Side-chain recognition between a minibinder and a bacterial four-helix bundle

The target was a four-helix bundle protein from bacteria. Its binding site lay along a mostly helical face, with a cluster of acidic side chains at one end and a mixture of polar, charged and aromatic ones at the other.

Target sequence: MSKQSKPIRSFEDLRIYKLAREFSHKISELIRRLPEDEKYNLKEQMRRAKLSMTNNIAEGYGRYHYQENIQFCRQSRGSICELIDDFNECFDEGYIDEAYRDELKGDAYNLIKVLNSYIASIRRQKQKSSNDQ

Starting minibinder, 86 residues: MSPLKLVYKISGILSSAEASTISQILQTAAESARPDASREQKEDAERRKKVLFAQLGAVQDAKAALRVVRRAARQLKRLRRRLGLQ

Folding the sequences together gives this model.
């Protein structure tokens, strides 16, 4: 049986969601490396941000209105930016080296690039829908 | 409670307020988008959204200001550590 696409689509099939999940695991690894005195500081903030990143993509996908999906995607992007700032903080505090920080930031910027492309595709779908009415 | 712990606690509170405000905006927009929504209901929803967007902006401004405070607190901590101060 030759199949080029899946019969049912869900947010789990989205490239942006898959990449965000992979990135979330990397952030979990970073959190485990942070010292205990960051438990209620960087650790707590990073846990919240990584969950917000993936949950907003899933929530947006489930919305009927294109603009609601776009707004959730913007929330996810904001969480990624917060994580980038946290990576800088981790380096400044001496918890990670420059190479590790730059690897994480590179992954984050790539994720933002893919997310921006996804948002653009939603905007095109919204405009097409309005023009057909 | 240390200044840094307080900063991060307030950050969490603001993040929750932001998420709640956005949820209310989306719920209000959905109510006004219903086919059976009256003109009065749609106009009321627009007024509520205006207030909610103002609230969202204030929360976002507070988060930005808190980031500045956090960075200053972190820089002082790092300077004290580099100079060997307690």
């Amino acid at each position: 049986m030759s199949k080029q696409s899946k019969p049912i689509r869900s947010f789990e099939d989205l490239r942006i969601y898959k990449l965000a999940r992979e990135f979330s695991h990397k952030i979990s690894e970073l959190i485990r490396r942070l010292p205990e005195d960051e438990k209620y500081n960087l650790k707590e903030q990073m846990r919240r941000a990584k969950l917000s990143m993936t949950n907003n993509i899933a929530e947006g996908y489930g919305r009927y209105h294109y603009q609601e999906n776009i707004q959730f995607c913007r929330q996810s992007r904001g969480s990624i930016c917060e994580l980038i700032d946290d990576f800088n903080e981790c380096f400044d505090e001496g918890y990670i080296d420059e190479a590790y920080r730059d690897e994480l930031k590179g992954d984050a910027y790539n994720l933002i690039k893919v997310l921006n492309s996804y948002i653009a595709s939603i905007r095109r779908q919204k405009q097409k829908s309005s023009n057909d009415q | 409670m240390s200044p840094l712990k307080l900063v991060y606690k307030i950050s969490g509170i603001l993040s929750s307020a932001e998420a709640s405000t956005i949820s209310q905006i989306l719920q209000t927009a959905a109510e006004s988008a219903r086919p059976d929504a009256s003109r009065e209901q749609k106009e009321d929803a627009e007024r509520r959204k205006k207030v909610l967007f103002a609230q969202l902006g204030a929360v976002q401004d507070a988060k930005a200001a808190l980031r500045v405070v956090r960075r200053a607190a972190r820089q002082l901590k790092r300077l004290r550590r580099r100079l060997g101060l307690q």

The binder's first helix ran from target Y40 and Q45 toward F72, while its second presented basic side chains to target D85, E89 and E93. Each step edited the parent sequence, meaning the best design so far, and edits were carried forward only where stated. All structures and binding outcomes described here were computed, and none was measured.

Step 1. The edits were R to L at position 71 and R to K at position 74. Binder R71 had formed a salt bridge with target D85, and R74 with target E38, E89 and E93. The variant was predicted to bind much more weakly, and it could not be placed reliably on the target. Leucine has no charge and lysine spans several carboxylates less readily than arginine, so either edit may have been responsible.

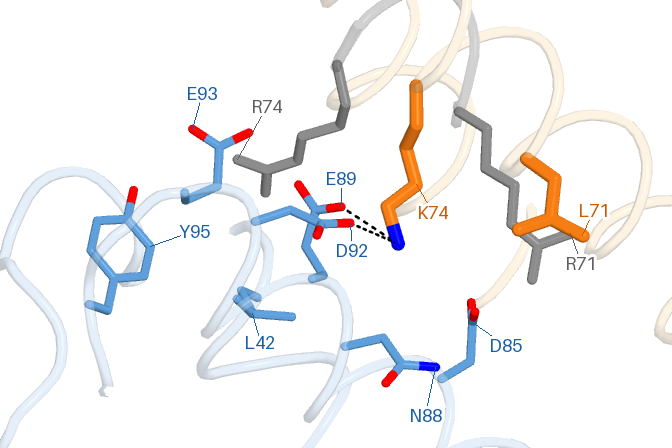
R to L at position 71 and R to K at position 74, with old side chains in gray, new ones in orange, and target residues including D85, E89 and E93 in blue. In every panel, a dashed line is a polar contact in that particular model; a bond that most other predictions lack is treated as absent in the text.

Step 2. Q to G at position 60 removed a second-helix side chain that had no lasting contact with the target. A large predicted loss followed, with no well-defined binding arrangement. Glycine can loosen a helix, but the contacts did not explain the result.

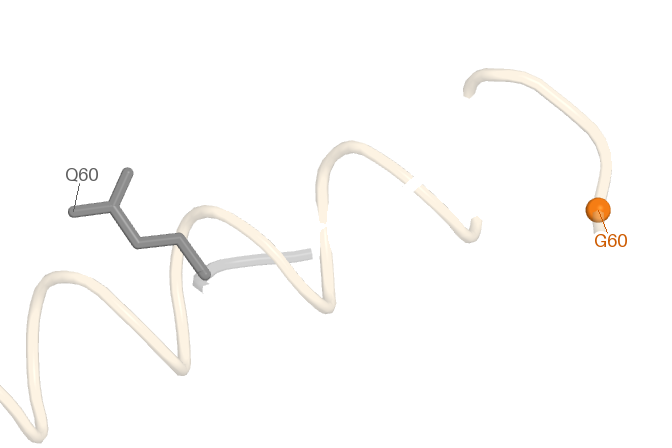
Q to G at position 60, overlaid on the parent's pose, with no target residue near enough to show.

Step 3. R to H at position 70 replaced an arginine paired with target D85. This was predicted to weaken binding. The histidine only grazed target E89, and binder R71, K77 and R78 each lost a salt bridge, although K77 found target D37 and Y95. Shorter and mostly neutral, histidine probably held the helix less well against the acidic cluster.

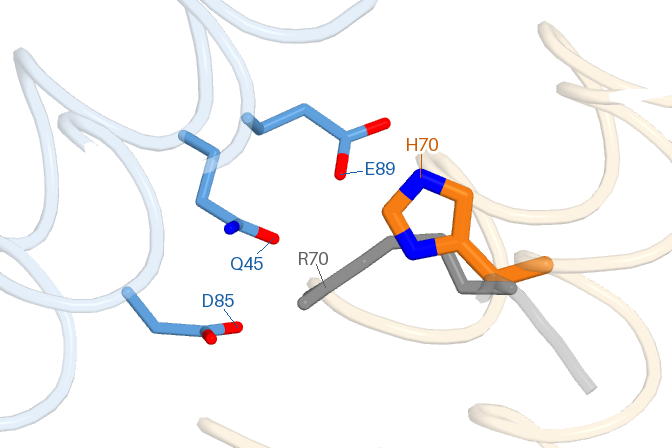
R to H at position 70, near target Q45, D85 and E89.

Step 4. Y to G at position 8 was combined with R to K at position 70. The tyrosine had rested against target N41, L42 and Q45, and the arginine had paired with target D85. The result was a predicted loss, and the modelled placement was uncertain. Removing the ring or reshaping the charged group could each have contributed.

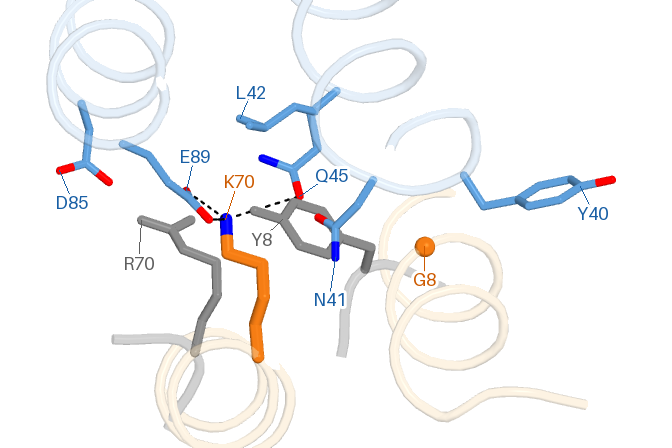
Y to G at position 8 and R to K at position 70, with target N41, L42, Q45 and D85.

Step 5. The edits were L to D at position 26, where leucine had lain against target E68 and F72, and R to H at position 71, where arginine had bridged to target D85. The design was predicted to bind more weakly. The aspartate sat against target E68 and Q71, and the histidine kept no stable partner. Placing acid beside acid and losing a salt bridge were both plausible costs.

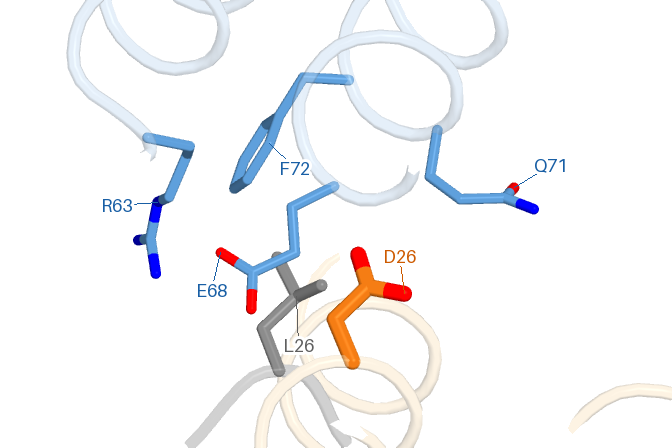
L to D at position 26, among target R63, E68, Q71 and F72.

Step 6. R to M at position 74 and R to E at position 81 altered two partners of target E93, the first of which had also reached E38 and E89. Together they were predicted to weaken binding greatly. No dependable pose emerged. Removing two positive charges and adding a negative one probably suited the acidic cluster poorly.

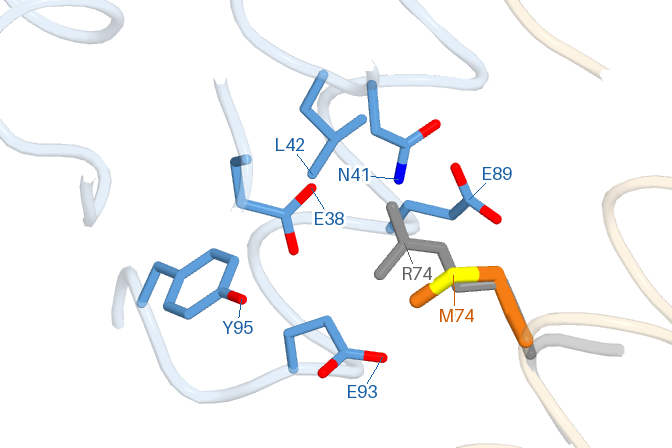
R to M at position 74, with target E38, E89 and E93.

Step 7. S to Q at position 11 accompanied R to K at position 78. The serine had hydrogen-bonded to target Q45, while the arginine had bridged target E89 and E93 and leaned on D92. Predicted binding was essentially unchanged. Glutamine kept the bond to Q45, and lysine paired with E93 and hydrogen-bonded to the D92 backbone, suggesting that enough of the old chemistry survived.

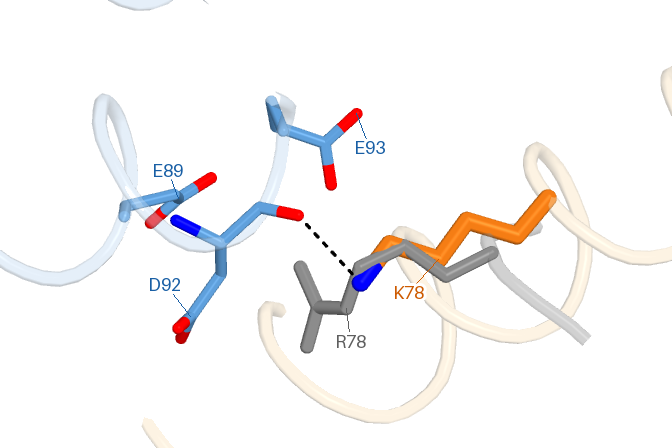
R to K at position 78, beside target E89, D92 and E93.

Step 8. Y to W at position 8 enlarged the ring lying against target N41, L42 and Q45, and R to L at position 78 replaced a partner of target E89 and E93. The predicted loss was large, and the complex was too uncertain for contacts to be assigned. Extra bulk, lost charge or both could have been the cause.

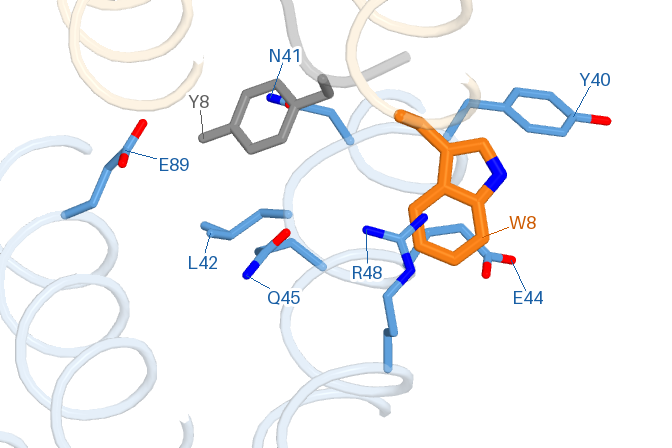
Y to W at position 8, near target Y40, N41, L42 and Q45.

Step 9. L to Q at position 4 and E to K at position 18 changed first-helix residues that had only brushed target N41 and Q75, respectively. This variant was predicted to bind far more weakly and had no settled pose. Such marginal contacts did not account for so large an effect.

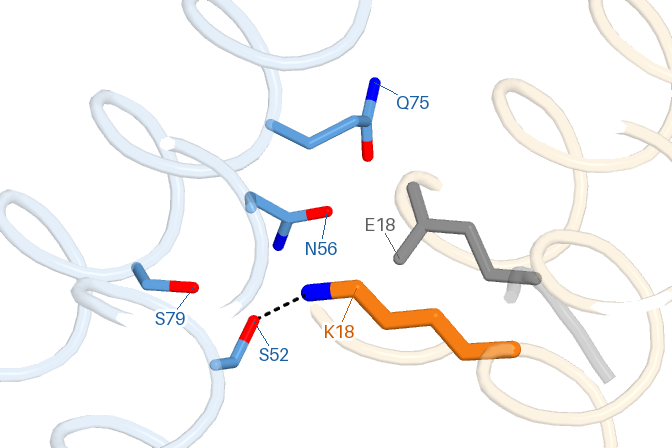
E to K at position 18, with target S52, N56, Q75 and S79.

Step 10. The edits were K to R at position 5, which had touched target Y40, and R to P at position 81, which had paired with target E93. Binding was predicted to stay about the same. The new arginine still met Y40, while proline had no regular partner. Contacts shifted elsewhere, including new ones from binder Y8 and R70 to target E89, and these may have offset the lost salt bridges.

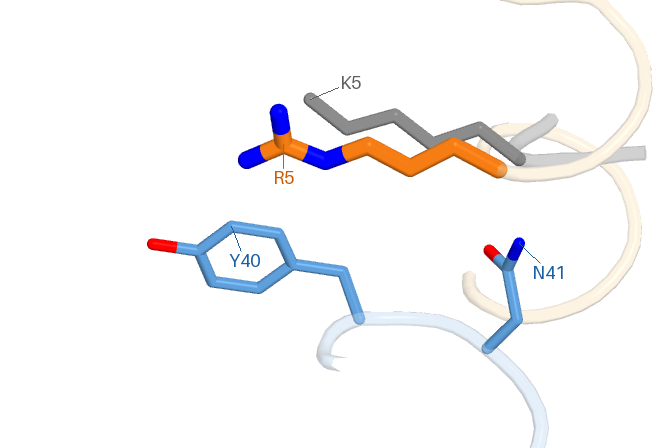
K to R at position 5, beside target Y40 and N41.

Step 11. L to P at position 4 replaced the leucine in light contact with target N41. It was predicted to weaken binding sharply, leaving the binder's placement unresolved. Proline restricts the backbone and lacks an amide hydrogen, so it may have altered the start of the first helix.

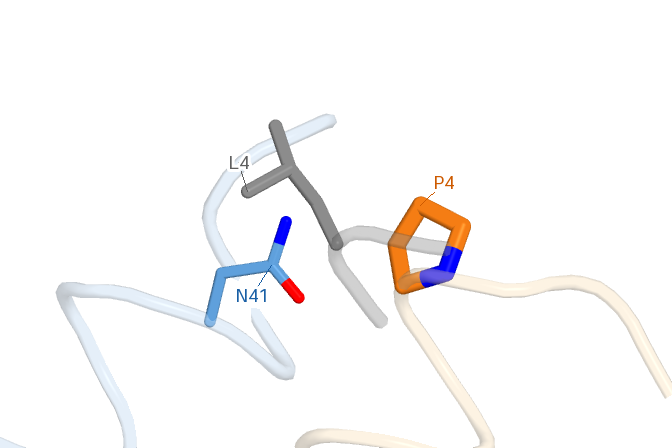
L to P at position 4, overlaid on the parent's pose near target N41.

Step 12. P to E at position 3 was paired with Q to G at position 60. Neither old residue had consistently touched the target. The outcome was a large predicted loss, without a trustworthy pose. The glycine edit alone had done the same in step 2, so little could be inferred about position 3.

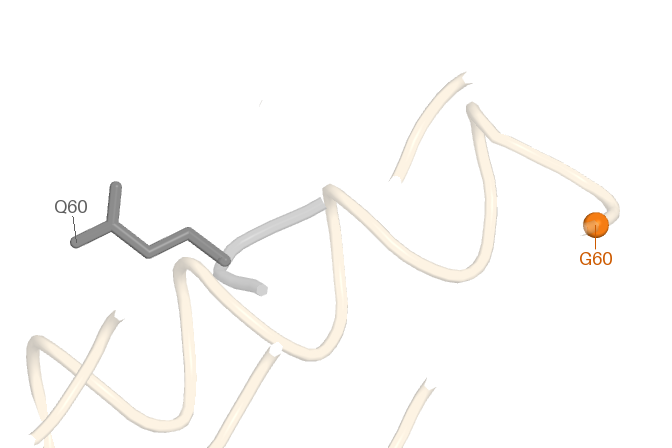
Q to G at position 60, superimposed on the parent's pose, with no target residue within drawing range.

Step 13. S to R at position 16, which had no regular target partner, came with R to K at position 78, which had contacted target E89, D92 and E93. The pair was predicted to weaken binding. The new arginine found no partner either, and lysine merely skimmed D92. Since the same lysine had been tolerated in step 7, its effect seemed to depend on the accompanying edit.

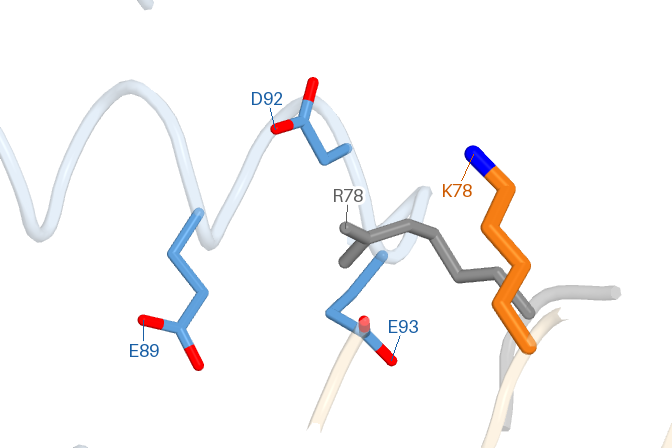
R to K at position 78, shown with target E89, D92 and E93.

Step 14. The edits were S to N at position 11 and L to R at position 26. Serine had hydrogen-bonded to target Q45, and leucine had rested on target E68 and F72. The variant was predicted to bind much more tightly and became the parent sequence. Asparagine retained the Q45 bond, while arginine formed a salt bridge with target E59. Binder K49 and F53 settled against target E68 and F72, although binder R74 and R78 gave up some earlier salt bridges. The new charge pair may have reseated the binder, but neither edit was tested alone.

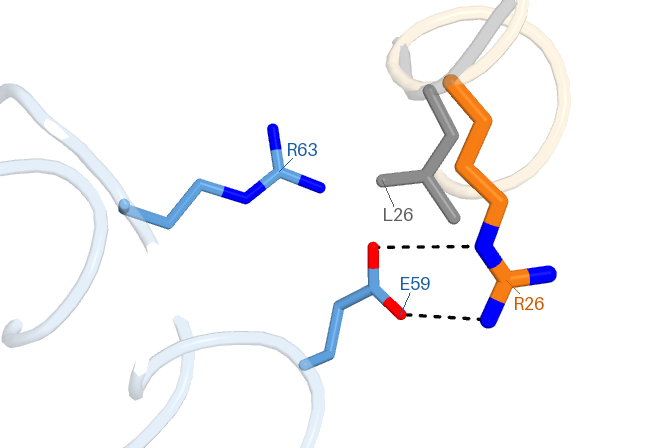
L to R at position 26, with the old binder overlaid on the new pose beside target E59 and R63.

Step 15. S to G at position 32, which had no persistent target contact, was combined with R to L at position 78, where arginine now paired with target D92. This brought a predicted gain, and both edits were carried forward. Glycine stayed clear of the target, leucine lay against D92, and binder R74 gained contact with target N88, while binder N11 lost its bond to target Q45. In this arrangement position 78 apparently needed no charge, though the gain could not be assigned to either edit.

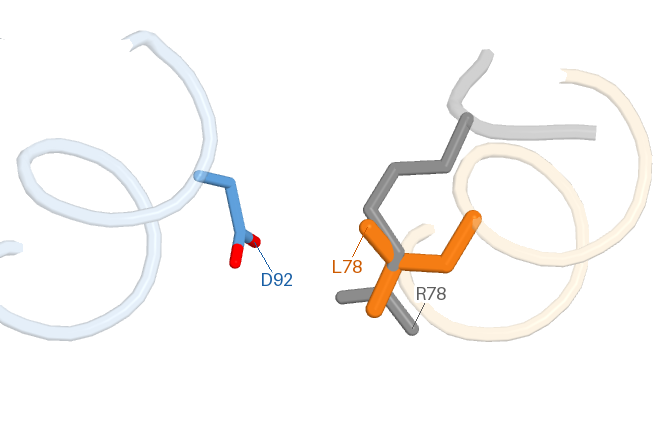
R to L at position 78, next to target D92.

Step 16. The edits were R to E at position 70 and L to F at position 78. The arginine had touched target D85 and bridged to D86, and the leucine had rested on target D92. Binding was predicted to be far weaker, with no clear docking geometry. Repulsion between glutamate and the target's aspartates was a likely cause, although the larger ring may also have interfered.

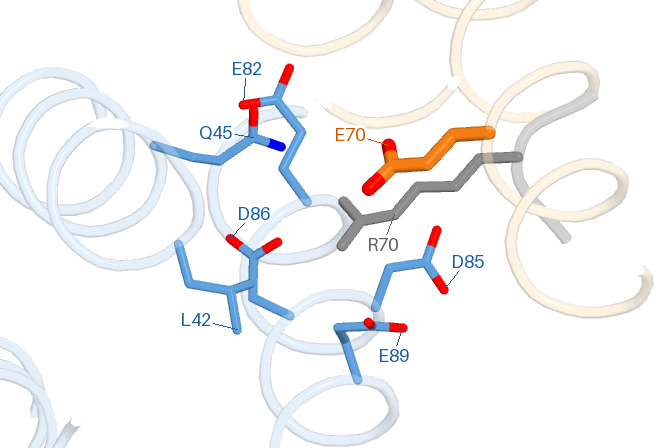
R to E at position 70, among target E82, D85, D86 and E89.

Step 17. Q to G at position 60 was applied to the current parent sequence, in which the glutamine hydrogen-bonded to target Q71 and the backbone of target R74, and lay against target R74 and Q75. The edit was predicted to strengthen binding and was kept. Glycine made only faint contact with Q75. Lost hydrogen bonds could not explain a gain, but a smaller residue may have relieved crowding now that this position met the target, as it had not in step 2.

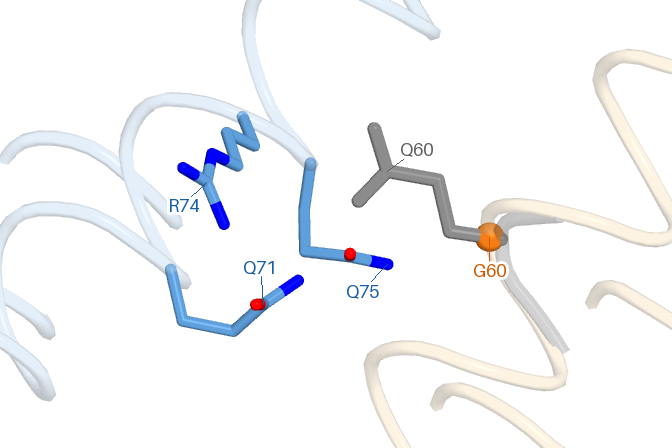
Q to G at position 60, facing target Q71, R74 and Q75.

Step 18. Y to A at position 8 removed the ring resting on target N41 and Q45. Predicted binding hardly changed, and the parent sequence was retained. Alanine scarcely reached either residue, while binder R70 gained a salt bridge to target E89 and binder K77 lost one. The ring seemed dispensable in this arrangement.

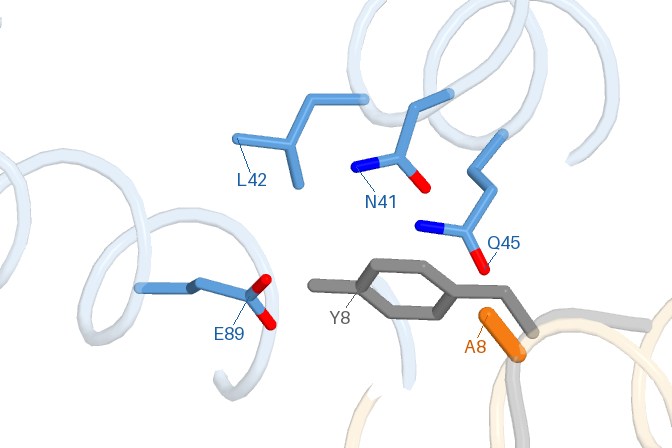
Y to A at position 8, near target N41, L42, Q45 and E89.

The best design overall came from step 17. It carried N11, R26, G32, G60 and L78, had a confidently modelled interface, and was predicted to bind much more tightly than the starting design.

Final sequence: MSPLKLVYKINGILSSAEASTISQIRQTAAEGARPDASREQKEDAERRKKVLFAQLGAVGDAKAALRVVRRAARQLKLLRRRLGLQ

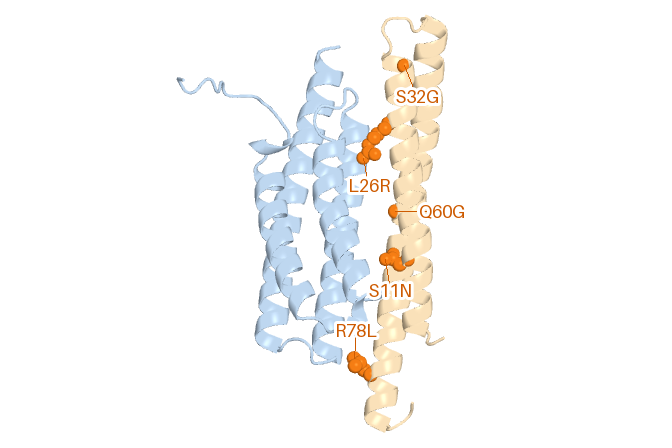
The whole final complex, with the target in pale blue, the binder in pale orange, and side chains that differ from the start as orange spheres.

The predictions favored a binder that met the target's acids with long, positive side chains at both ends of the site. On the binder's second helix, K63 paired with target E82, R70 with D86, R71 with D85, R74 with D92, K77 with E89 and E93, and R81 with E93. At the other end, binder R26 paired with target E59, while the hydrophobic binder residues I22, F53 and L56 gathered around target F72. In between, the polar binder residues N11, S15 and E18 hydrogen-bonded to target E82, R48 and Q75, respectively.

The predictions disfavored variants that replaced arginine at binder position 70, 71 or 74, put an acid at position 26 or changed L4, although most of that evidence came from paired edits. Binder R81, and in the final arrangement Y8, appeared more forgiving. Glycine at position 60 and leucine at position 78 featured in predicted gains only once N11 and R26 were present, so the preferred side chain at those positions seemed to depend on how the binder sat on the target.